Designing a Nanobody Against a GrlR Family Protein

A binding site made mostly of β-strands mixes greasy side chains with polar and charged ones. A binder must cover the former without stripping the latter of water and leaving them unpaired. Such is the problem posed by this GrlR family regulatory protein from Pantoea. All structures here are predictions, and every verdict on binding is computed from them rather than measured.

Target: MKDGLYVANFQSNNKGLGSGTVLVRNDAINGGDYAYYYQGRVLGAELRLRVKQYNRNALSIFGPLNDFHLILSINEHESNGYFLEGYVEEHPSFHLQVIAKKVSEIIV

Starting nanobody: QVQLVESGGGVVQPGRSLRLSCAASGSTSDIVKMGWYRQAPGKQRELVASILVGGGKTNYADSVKGRFTISRDNSKNTMYLQMNSLKPEDTAVYYCYALDAEEVGEYVYEFSDYWGQGTQVTVSS

Computed backbone of the complex, before any changes:
């Protein structure tokens, strides 16, 4: 994935919706939303992302899951974005799709 | 809105071939994935094959690998399923599927699922 600041929109196979912000730098991914933070790396055409709940009062599209991993395939979408799809590693029947669009360069 | 229309179903003998077509119309520019699902009587609907609009990456159910081929004609907004070496267990209603990811605000996206009405495929001696 190209370096940058992204907005991600995602939907699970149980139709839960969410959005978050992620920073991509040198194949490292860091980000979050109002309920979870995410940390991971791009490895080839895949992303492995740890997702951990920090806001226990937020309703979650991931239900009772509070510390888990996403395995996502990375596919280019338009000139400035990605379509990602995959599953929760610990619960592989839980699937999601993601559109990530670059909104800005990273400030260092 | 996306409309999906399947064609090419029918009754065939085991070992024969069929080609299914799915024509997509309406607001098709935001489709990110298309695919074929099937549902046999008394069973749950299952994925048969999918194809990404960007890059053309395909995925197949294990039960059809090597026999079925999914493809897409970008110029006609049409997806195909070539079904070779058909078996009685392939008997099902086959549904065209499309996943749409529409930008509904600045950096805000909504996913929508679209389904065709289905076409019957029957494989019997």
């Amino acid at each position: 994935m190209k370096d940058g600041l992204y907005v991600a929109n995602f939907q699970s196979n149980n139709k839960g919706l969410g959005s978050g912000t992620v920073l991509v730098r040198n194949d490292a991914i860091n980000g979050g939303d109002y309920a979870y933070y995410y940390q991971g790396r791009v490895l080839g055409a895949e992303l492995r992302l740890r997702v951990k709940q920090y806001n226990r009062n937020a309703l979650s599209i991931f239900g009772p899951l509070n510390d888990f991993h996403l395995i996502l395939s990375i596919n280019e979408h338009e000139s400035n974005g990605y379509f990602l799809e995959g599953y929760v590693e610990e619960h592989p029947s839980f699937h999601l799709q993601v559109i990530a669009k670059k909104v800005s360069e990273i400030i260092v | 809105q996306v409309q999906l229309v399947e064609s090419g179903g029918g009754v065939v003998q085991p070992g024969r071939s069929l080609r299914l077509s799915c024509a997509a119309s309406g607001s098709t520019s935001d489709i990110v994935k298309m695919g074929w699902y099937r549902q046999a009587p008394g069973k749950q609907r299952e994925l048969v094959a999918s194809i990404l609009v960007g890059g053309g990456k395909t995925n197949y159910a294990d039960s059809v690998k090597g026999r079925f081929t999914i493809s897409r004609d970008n110029s006609k907004n049409t997806m195909y399923l070539q079904m070779n070496s058909l078996k009685p267990e392939d008997t099902a209603v086959y549904y065209c599927y499309a996943l749409d990811a529409e930008e509904v605000g600045e950096y805000v996206y909504e996913f929508s699922d679209y389904w065709g009405q289905g076409t019957q495929v029957t494989v019997s001696s």

Numbering is sequential along each chain, not by an antibody scheme. At the start, the nanobody's CDR3 loop lies across the target's Asn9, Gln11 and Ile99, while CDR1 and CDR2 meet the target's Phe83. Each round changes the baseline, the best nanobody so far.

Round 1. Changing leucine 99 to tyrosine in CDR3 gives a predicted gain. Leucine touches the target's Phe83 and Gln97; tyrosine keeps both and adds a hydrogen bond to the target's Gln11. The broader ring, the new bond or both may be responsible. This design becomes the baseline.

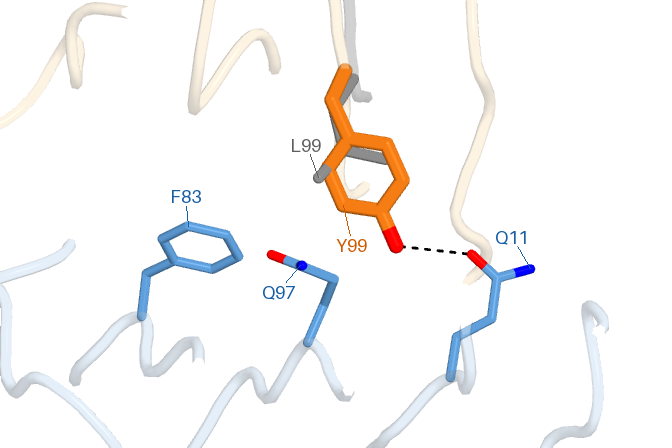
Leucine 99 to tyrosine near Gln11, Phe83 and Gln97, with the old side chain gray, the new one orange and target residues blue. Throughout, dashed lines are the polar contacts of just the one model drawn; the discussion ignores those that don't recur across predictions.

Round 2. Leucine 52 to isoleucine in CDR2, with tyrosine 109 to asparagine and aspartate 113 to tyrosine in CDR3, scores far below the baseline. Ile52 retains the target's Asn75 and Phe83, but the nanobody shifts. Its residues 107 and 109 lose their backbone hydrogen bonds to the target's Asn9, and residue 113 its salt bridge to the target's Lys15, suggesting that CDR3 has slipped.

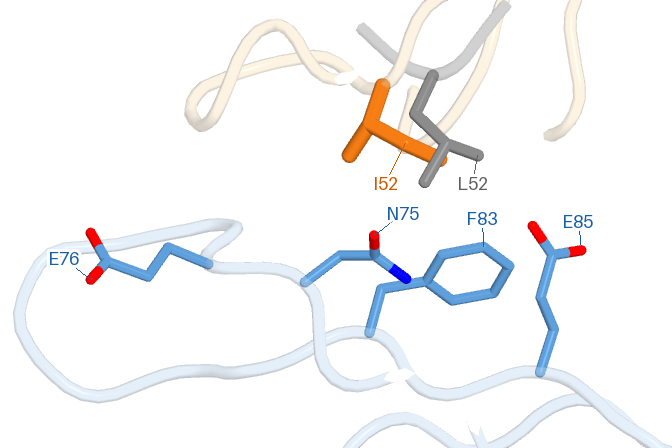
Leucine 52 to isoleucine, with target Asn75, Phe83 and Glu85.

Round 3. With valine 32 to lysine in CDR1, the nanobody is predicted to bind worse. Valine touches the target's Phe83, and lysine reaches His77 and Ile99 as well. The wider reach may not repay the cost of placing a charge among largely nonpolar neighbors.

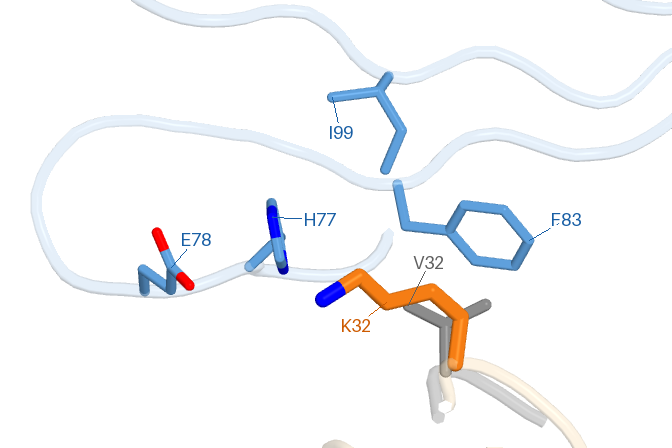
Valine 32 to lysine, with target His77, Phe83 and Ile99.

Round 4. Valine 32 to leucine, tyrosine 109 to leucine and phenylalanine 111 to threonine together bring a large predicted loss. No reliable complex emerges. In the baseline, both rings meet the target's Asn9 and Ile99, so removing them plausibly takes away much of CDR3's footing.

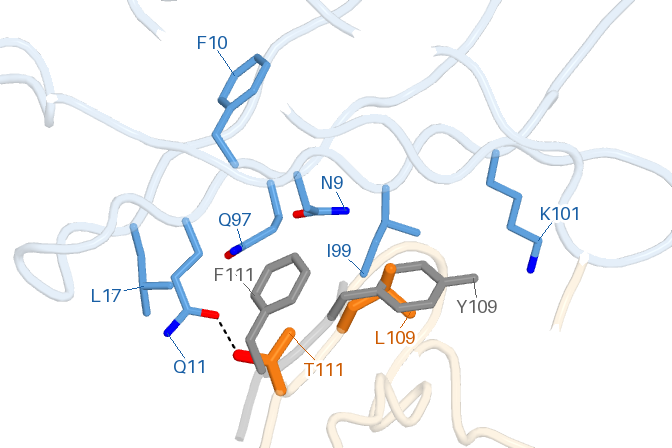
Phenylalanine 111 to threonine and tyrosine 109 to leucine, with target Asn9, Gln11 and Ile99.

Round 5. The combination of valine 32 to alanine, tyrosine 99 to serine and tyrosine 109 to isoleucine is computed to be strongly unfavorable. The nanobody's placement is uncertain. Each side chain shrinks, which probably leaves the target's Phe83 and Ile99 poorly covered.

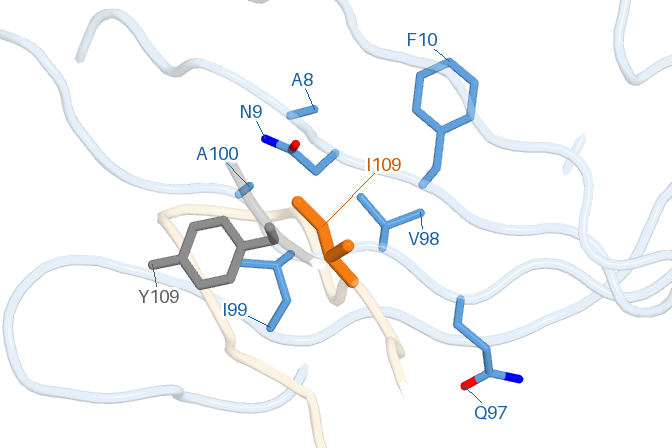
Tyrosine 109 to isoleucine, laid onto the baseline's pose, with target Asn9 and Ile99.

Round 6. Alanine 101 to leucine, tyrosine 109 to glutamine and phenylalanine 111 to leucine, all in CDR3, score far below the baseline. Gln109 keeps the backbone bond to the target's Asn9 but lets go of Lys101. Leu111 moves to the target's Phe83 and Gln97, which the nanobody's Tyr99 abandons. The nanobody's Asp30 also nears the target's Glu78, a possible repulsion.

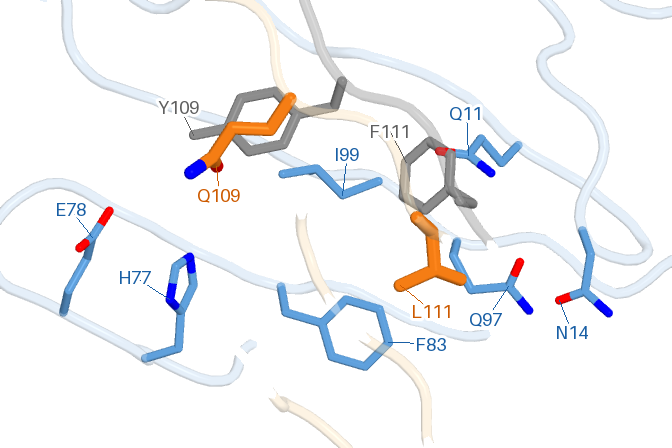
Phenylalanine 111 to leucine and tyrosine 109 to glutamine, with target Gln11, Phe83, Gln97 and Ile99.

Round 7. A large predicted loss follows tyrosine 107 to aspartate, tyrosine 109 to alanine and aspartate 113 to tyrosine. The model settles on no dependable arrangement. In the baseline, Tyr107 covers the target's Val7, Lys101 and Val103, and a short, charged aspartate seems ill suited to those valines, though the other changes may share the blame.

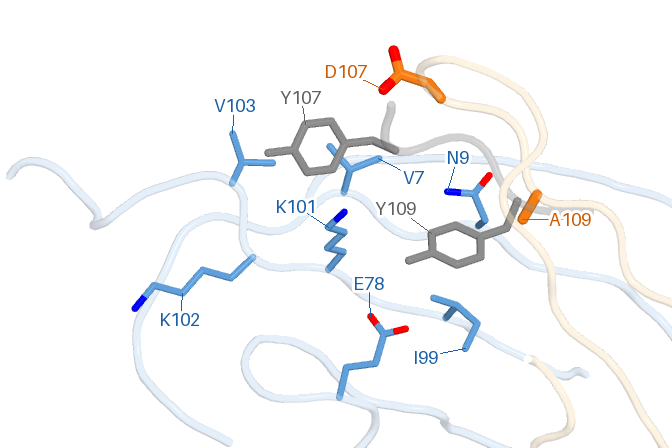
Tyrosine 107 to aspartate and tyrosine 109 to alanine, laid onto the baseline's pose, with target Val7, Asn9, Lys101 and Val103.

Round 8. Given tyrosine 99 to serine, glutamate 103 to tryptophan and aspartate 113 to tyrosine, the nanobody is predicted to bind far worse. Its position cannot be trusted. These CDR3 changes remove a ring beside the target's Phe83 and the acids that pair with the target's Lys101 and Lys15, and any of those losses could matter.

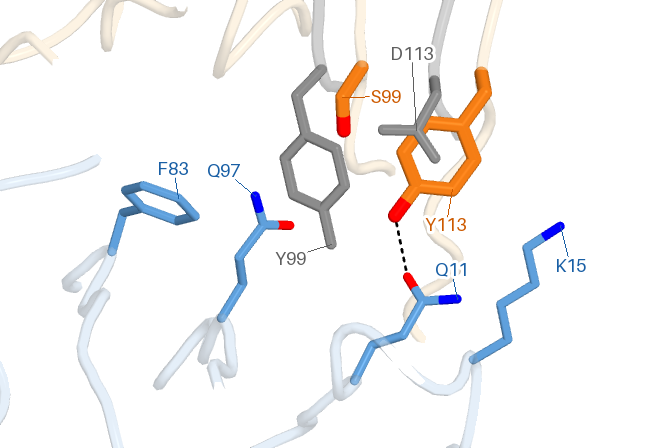
Tyrosine 99 to serine and aspartate 113 to tyrosine, with target Gln11, Lys15, Phe83 and Gln97.

Round 9. Glycine 54 to lysine in CDR2 scores about level with the baseline, which stays in place. Either residue merely grazes the target's Glu76. An opposite charge nearby apparently offers little when no salt bridge forms.

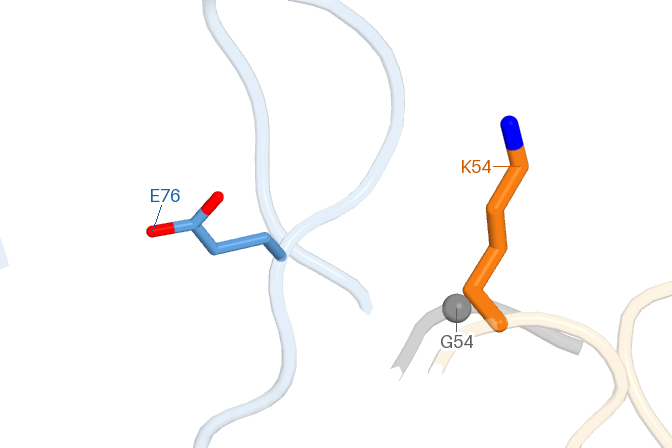
Glycine 54 to lysine, with target Glu76.

Round 10. Phenylalanine 111 to tryptophan is computed to be unfavorable. The larger ring gains the target's Gln97 and Val98 but loses Leu17. Meanwhile the nanobody's Tyr99 leaves the target's Phe83, and its Tyr109 loses the backbone bond to the target's Asn9. The extra bulk seems to unseat its neighbors.

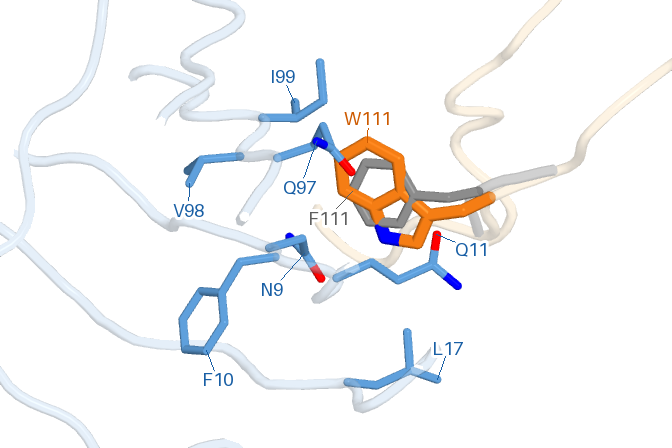
Phenylalanine 111 to tryptophan, with target Asn9, Leu17, Gln97 and Val98.

Round 11. Phenylalanine 111 to histidine produces a large predicted loss. Histidine holds the target's Phe10 and Gln11 but gives up Asn9, Leu17 and Ile99, and the nanobody's Tyr99 loses its hydrogen bond. A polar ring is probably a poor substitute for a hydrophobic one here.

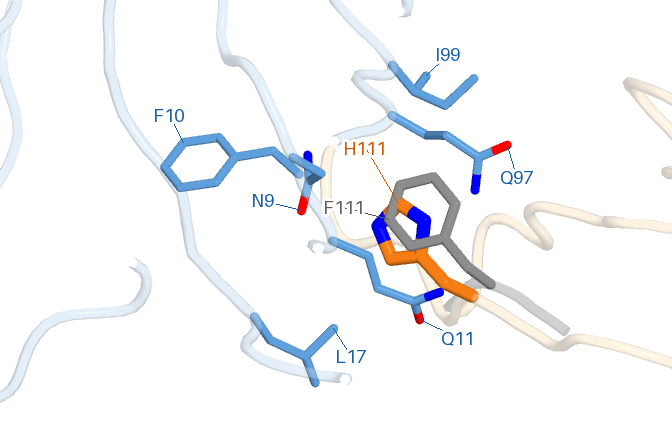
Phenylalanine 111 to histidine, with target Phe10, Gln11, Leu17 and Ile99.

Round 12. Glycine 54 to tyrosine, with glutamate 102 to lysine and serine 112 to threonine in CDR3, scores above the baseline. Where glycine offered almost nothing, Tyr54 rests against the target's His77 and Glu78, and the nanobody's Val32 now reaches His77 too. Neither CDR3 position makes lasting contact, so the ring is the likeliest contributor, though it is not tested alone. All three changes enter the baseline.

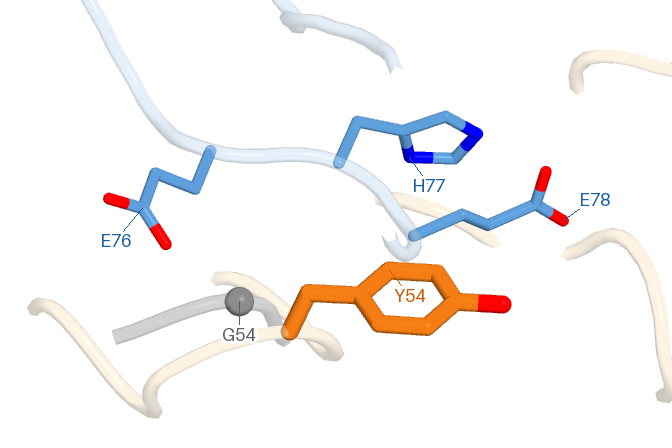
Glycine 54 to tyrosine, with target Glu76, His77 and Glu78.

Round 13. Tyrosine 54 to leucine, valine 108 to arginine and aspartate 113 to tyrosine give a predicted loss. Leu54 trades the target's His77 and Glu78 for Glu76, while residue 108 in CDR3 still only skims the target's Asn9. The salt bridge to the target's Lys15 also disappears, so the cost may be shared.

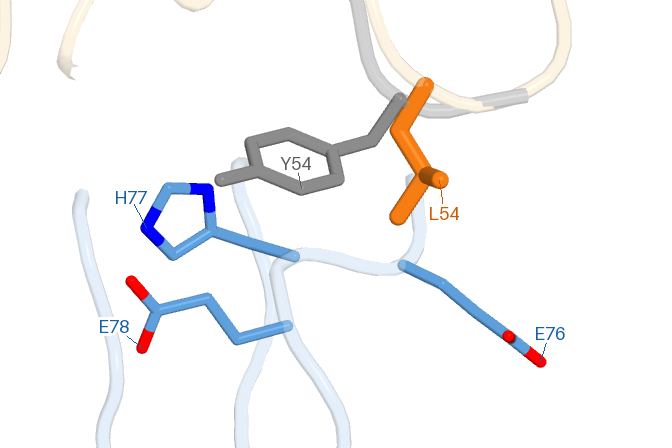
Tyrosine 54 to leucine, with target Glu76, His77 and Glu78.

Round 14. Alanine 101 to serine, glutamate 103 to asparagine and aspartate 113 to tyrosine are together computed to be strongly unfavorable. Ser101 still touches the target's Ile99, but puts a hydroxyl beside a hydrocarbon. The neutral residues at 103 and 113 forfeit salt bridges to the target's Lys101 and Lys15, a plausible source of the loss.

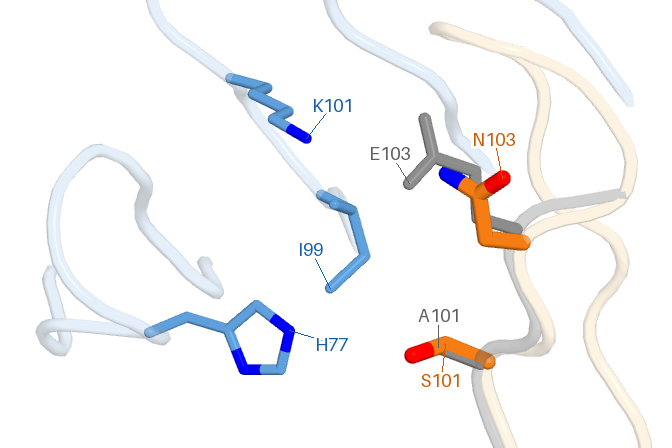
Alanine 101 to serine and glutamate 103 to asparagine, with target His77, Ile99 and Lys101.

Round 15. Carrying tyrosine 54 to glutamine, tyrosine 107 to phenylalanine and phenylalanine 111 to proline, the nanobody is predicted to bind worse. Gln54 keeps the target's His77 and Glu78, adding a hydrogen bond to the latter's backbone, and Phe107 preserves tyrosine's contacts. Suspicion falls on Pro111, which loses the target's Asn9, Phe10 and Ile99.

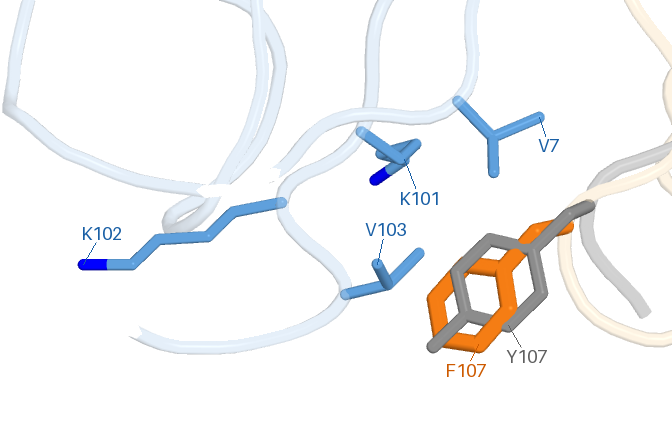
Tyrosine 107 to phenylalanine, with target Val7, Lys101 and Val103.

Round 16. Tyrosine 107 to isoleucine, tyrosine 109 to tryptophan and phenylalanine 111 to valine score far below the baseline. No credible binding geometry results. The original residues line the target's surface around Asn9, and reshaping them all at once may spoil that fit.

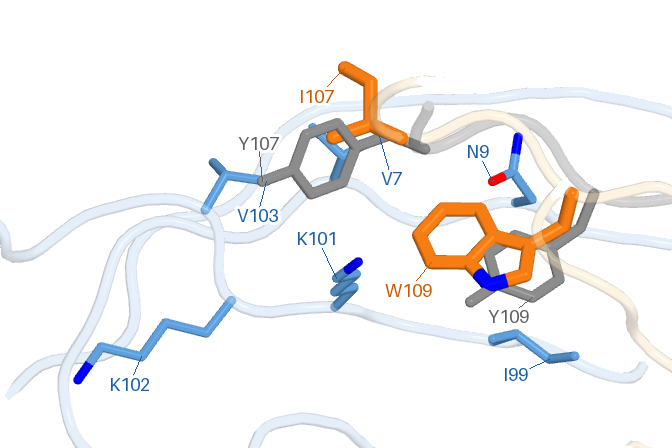
Tyrosine 109 to tryptophan and tyrosine 107 to isoleucine, with target Val7, Asn9, Ile99 and Lys101.

Round 17. Lysine 33 to glutamate in CDR1, leucine 52 to methionine and phenylalanine 111 to valine lead to a large predicted loss. The complex is too uncertain to interpret. In the baseline, Lys33 forms a salt bridge with the target's Glu85, so reversing its charge could turn attraction into repulsion, although the other changes cloud that inference.

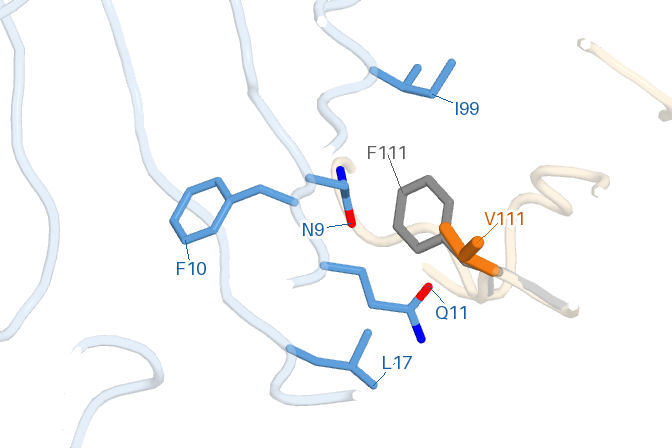
Phenylalanine 111 to valine, laid onto the baseline's pose, with target Asn9, Phe10, Leu17 and Ile99.

Round 18. With aspartate 30 to serine in CDR1, tyrosine 99 to phenylalanine and phenylalanine 111 to leucine, the nanobody is predicted to bind better. Phe99 keeps the target's Phe83 and Gln97 without the hydrogen bond to Gln11, so that bond appears dispensable. Leu111 holds the target's Asn9, Phe10 and Gln11 but releases Leu17 and Ile99. Residue 30 makes no lasting contact. The gain may come from CDR1, where Val32 reaches the target's Ile99, and Lys33 meets the target's Phe83 and hydrogen-bonds to Gln97. No single change can be credited, and all are kept.

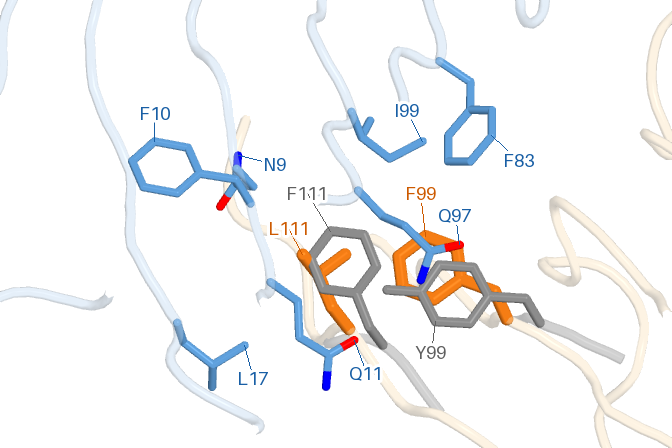
Phenylalanine 111 to leucine and tyrosine 99 to phenylalanine, with target Asn9, Gln11, Phe83 and Gln97.

The design from round 18 is the best overall. It scores far above the start, and its interface is predicted with confidence.

Final nanobody: QVQLVESGGGVVQPGRSLRLSCAASGSTSSIVKMGWYRQAPGKQRELVASILVYGGKTNYADSVKGRFTISRDNSKNTMYLQMNSLKPEDTAVYYCYAFDAKEVGEYVYELTDYWGQGTQVTVSS

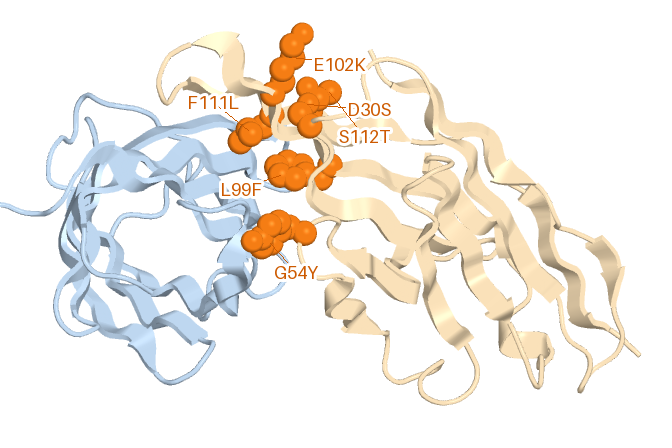
The final complex, with the target pale blue, the nanobody pale orange and side chains that differ from the start as orange spheres.

The predictions favor a binder that covers the target's Phe83 and Ile99 with nonpolar side chains: valine at 32, leucine at 52, an aromatic ring at 99 and alanine at 101. They favor rings at binder positions 107 and 109, with backbone hydrogen bonds to the target's Asn9. Every design replacing Tyr109 scores far lower, though always alongside other changes. Position 111 suits phenylalanine or, in the final context, leucine, and tyrosine at 54 extends the interface to the target's His77 and Glu78.

The favored charge pairs join binder Lys33 to target Glu85 and binder Glu103 to target Lys101. Binder Asp113 also seems worth keeping, since every design with tyrosine there scores lower, although that change is never isolated and the bridge to the target's Lys15 is not among the final contacts. The predictions argue against lysine at 32, tryptophan or histidine at 111, and removing several CDR3 rings at once.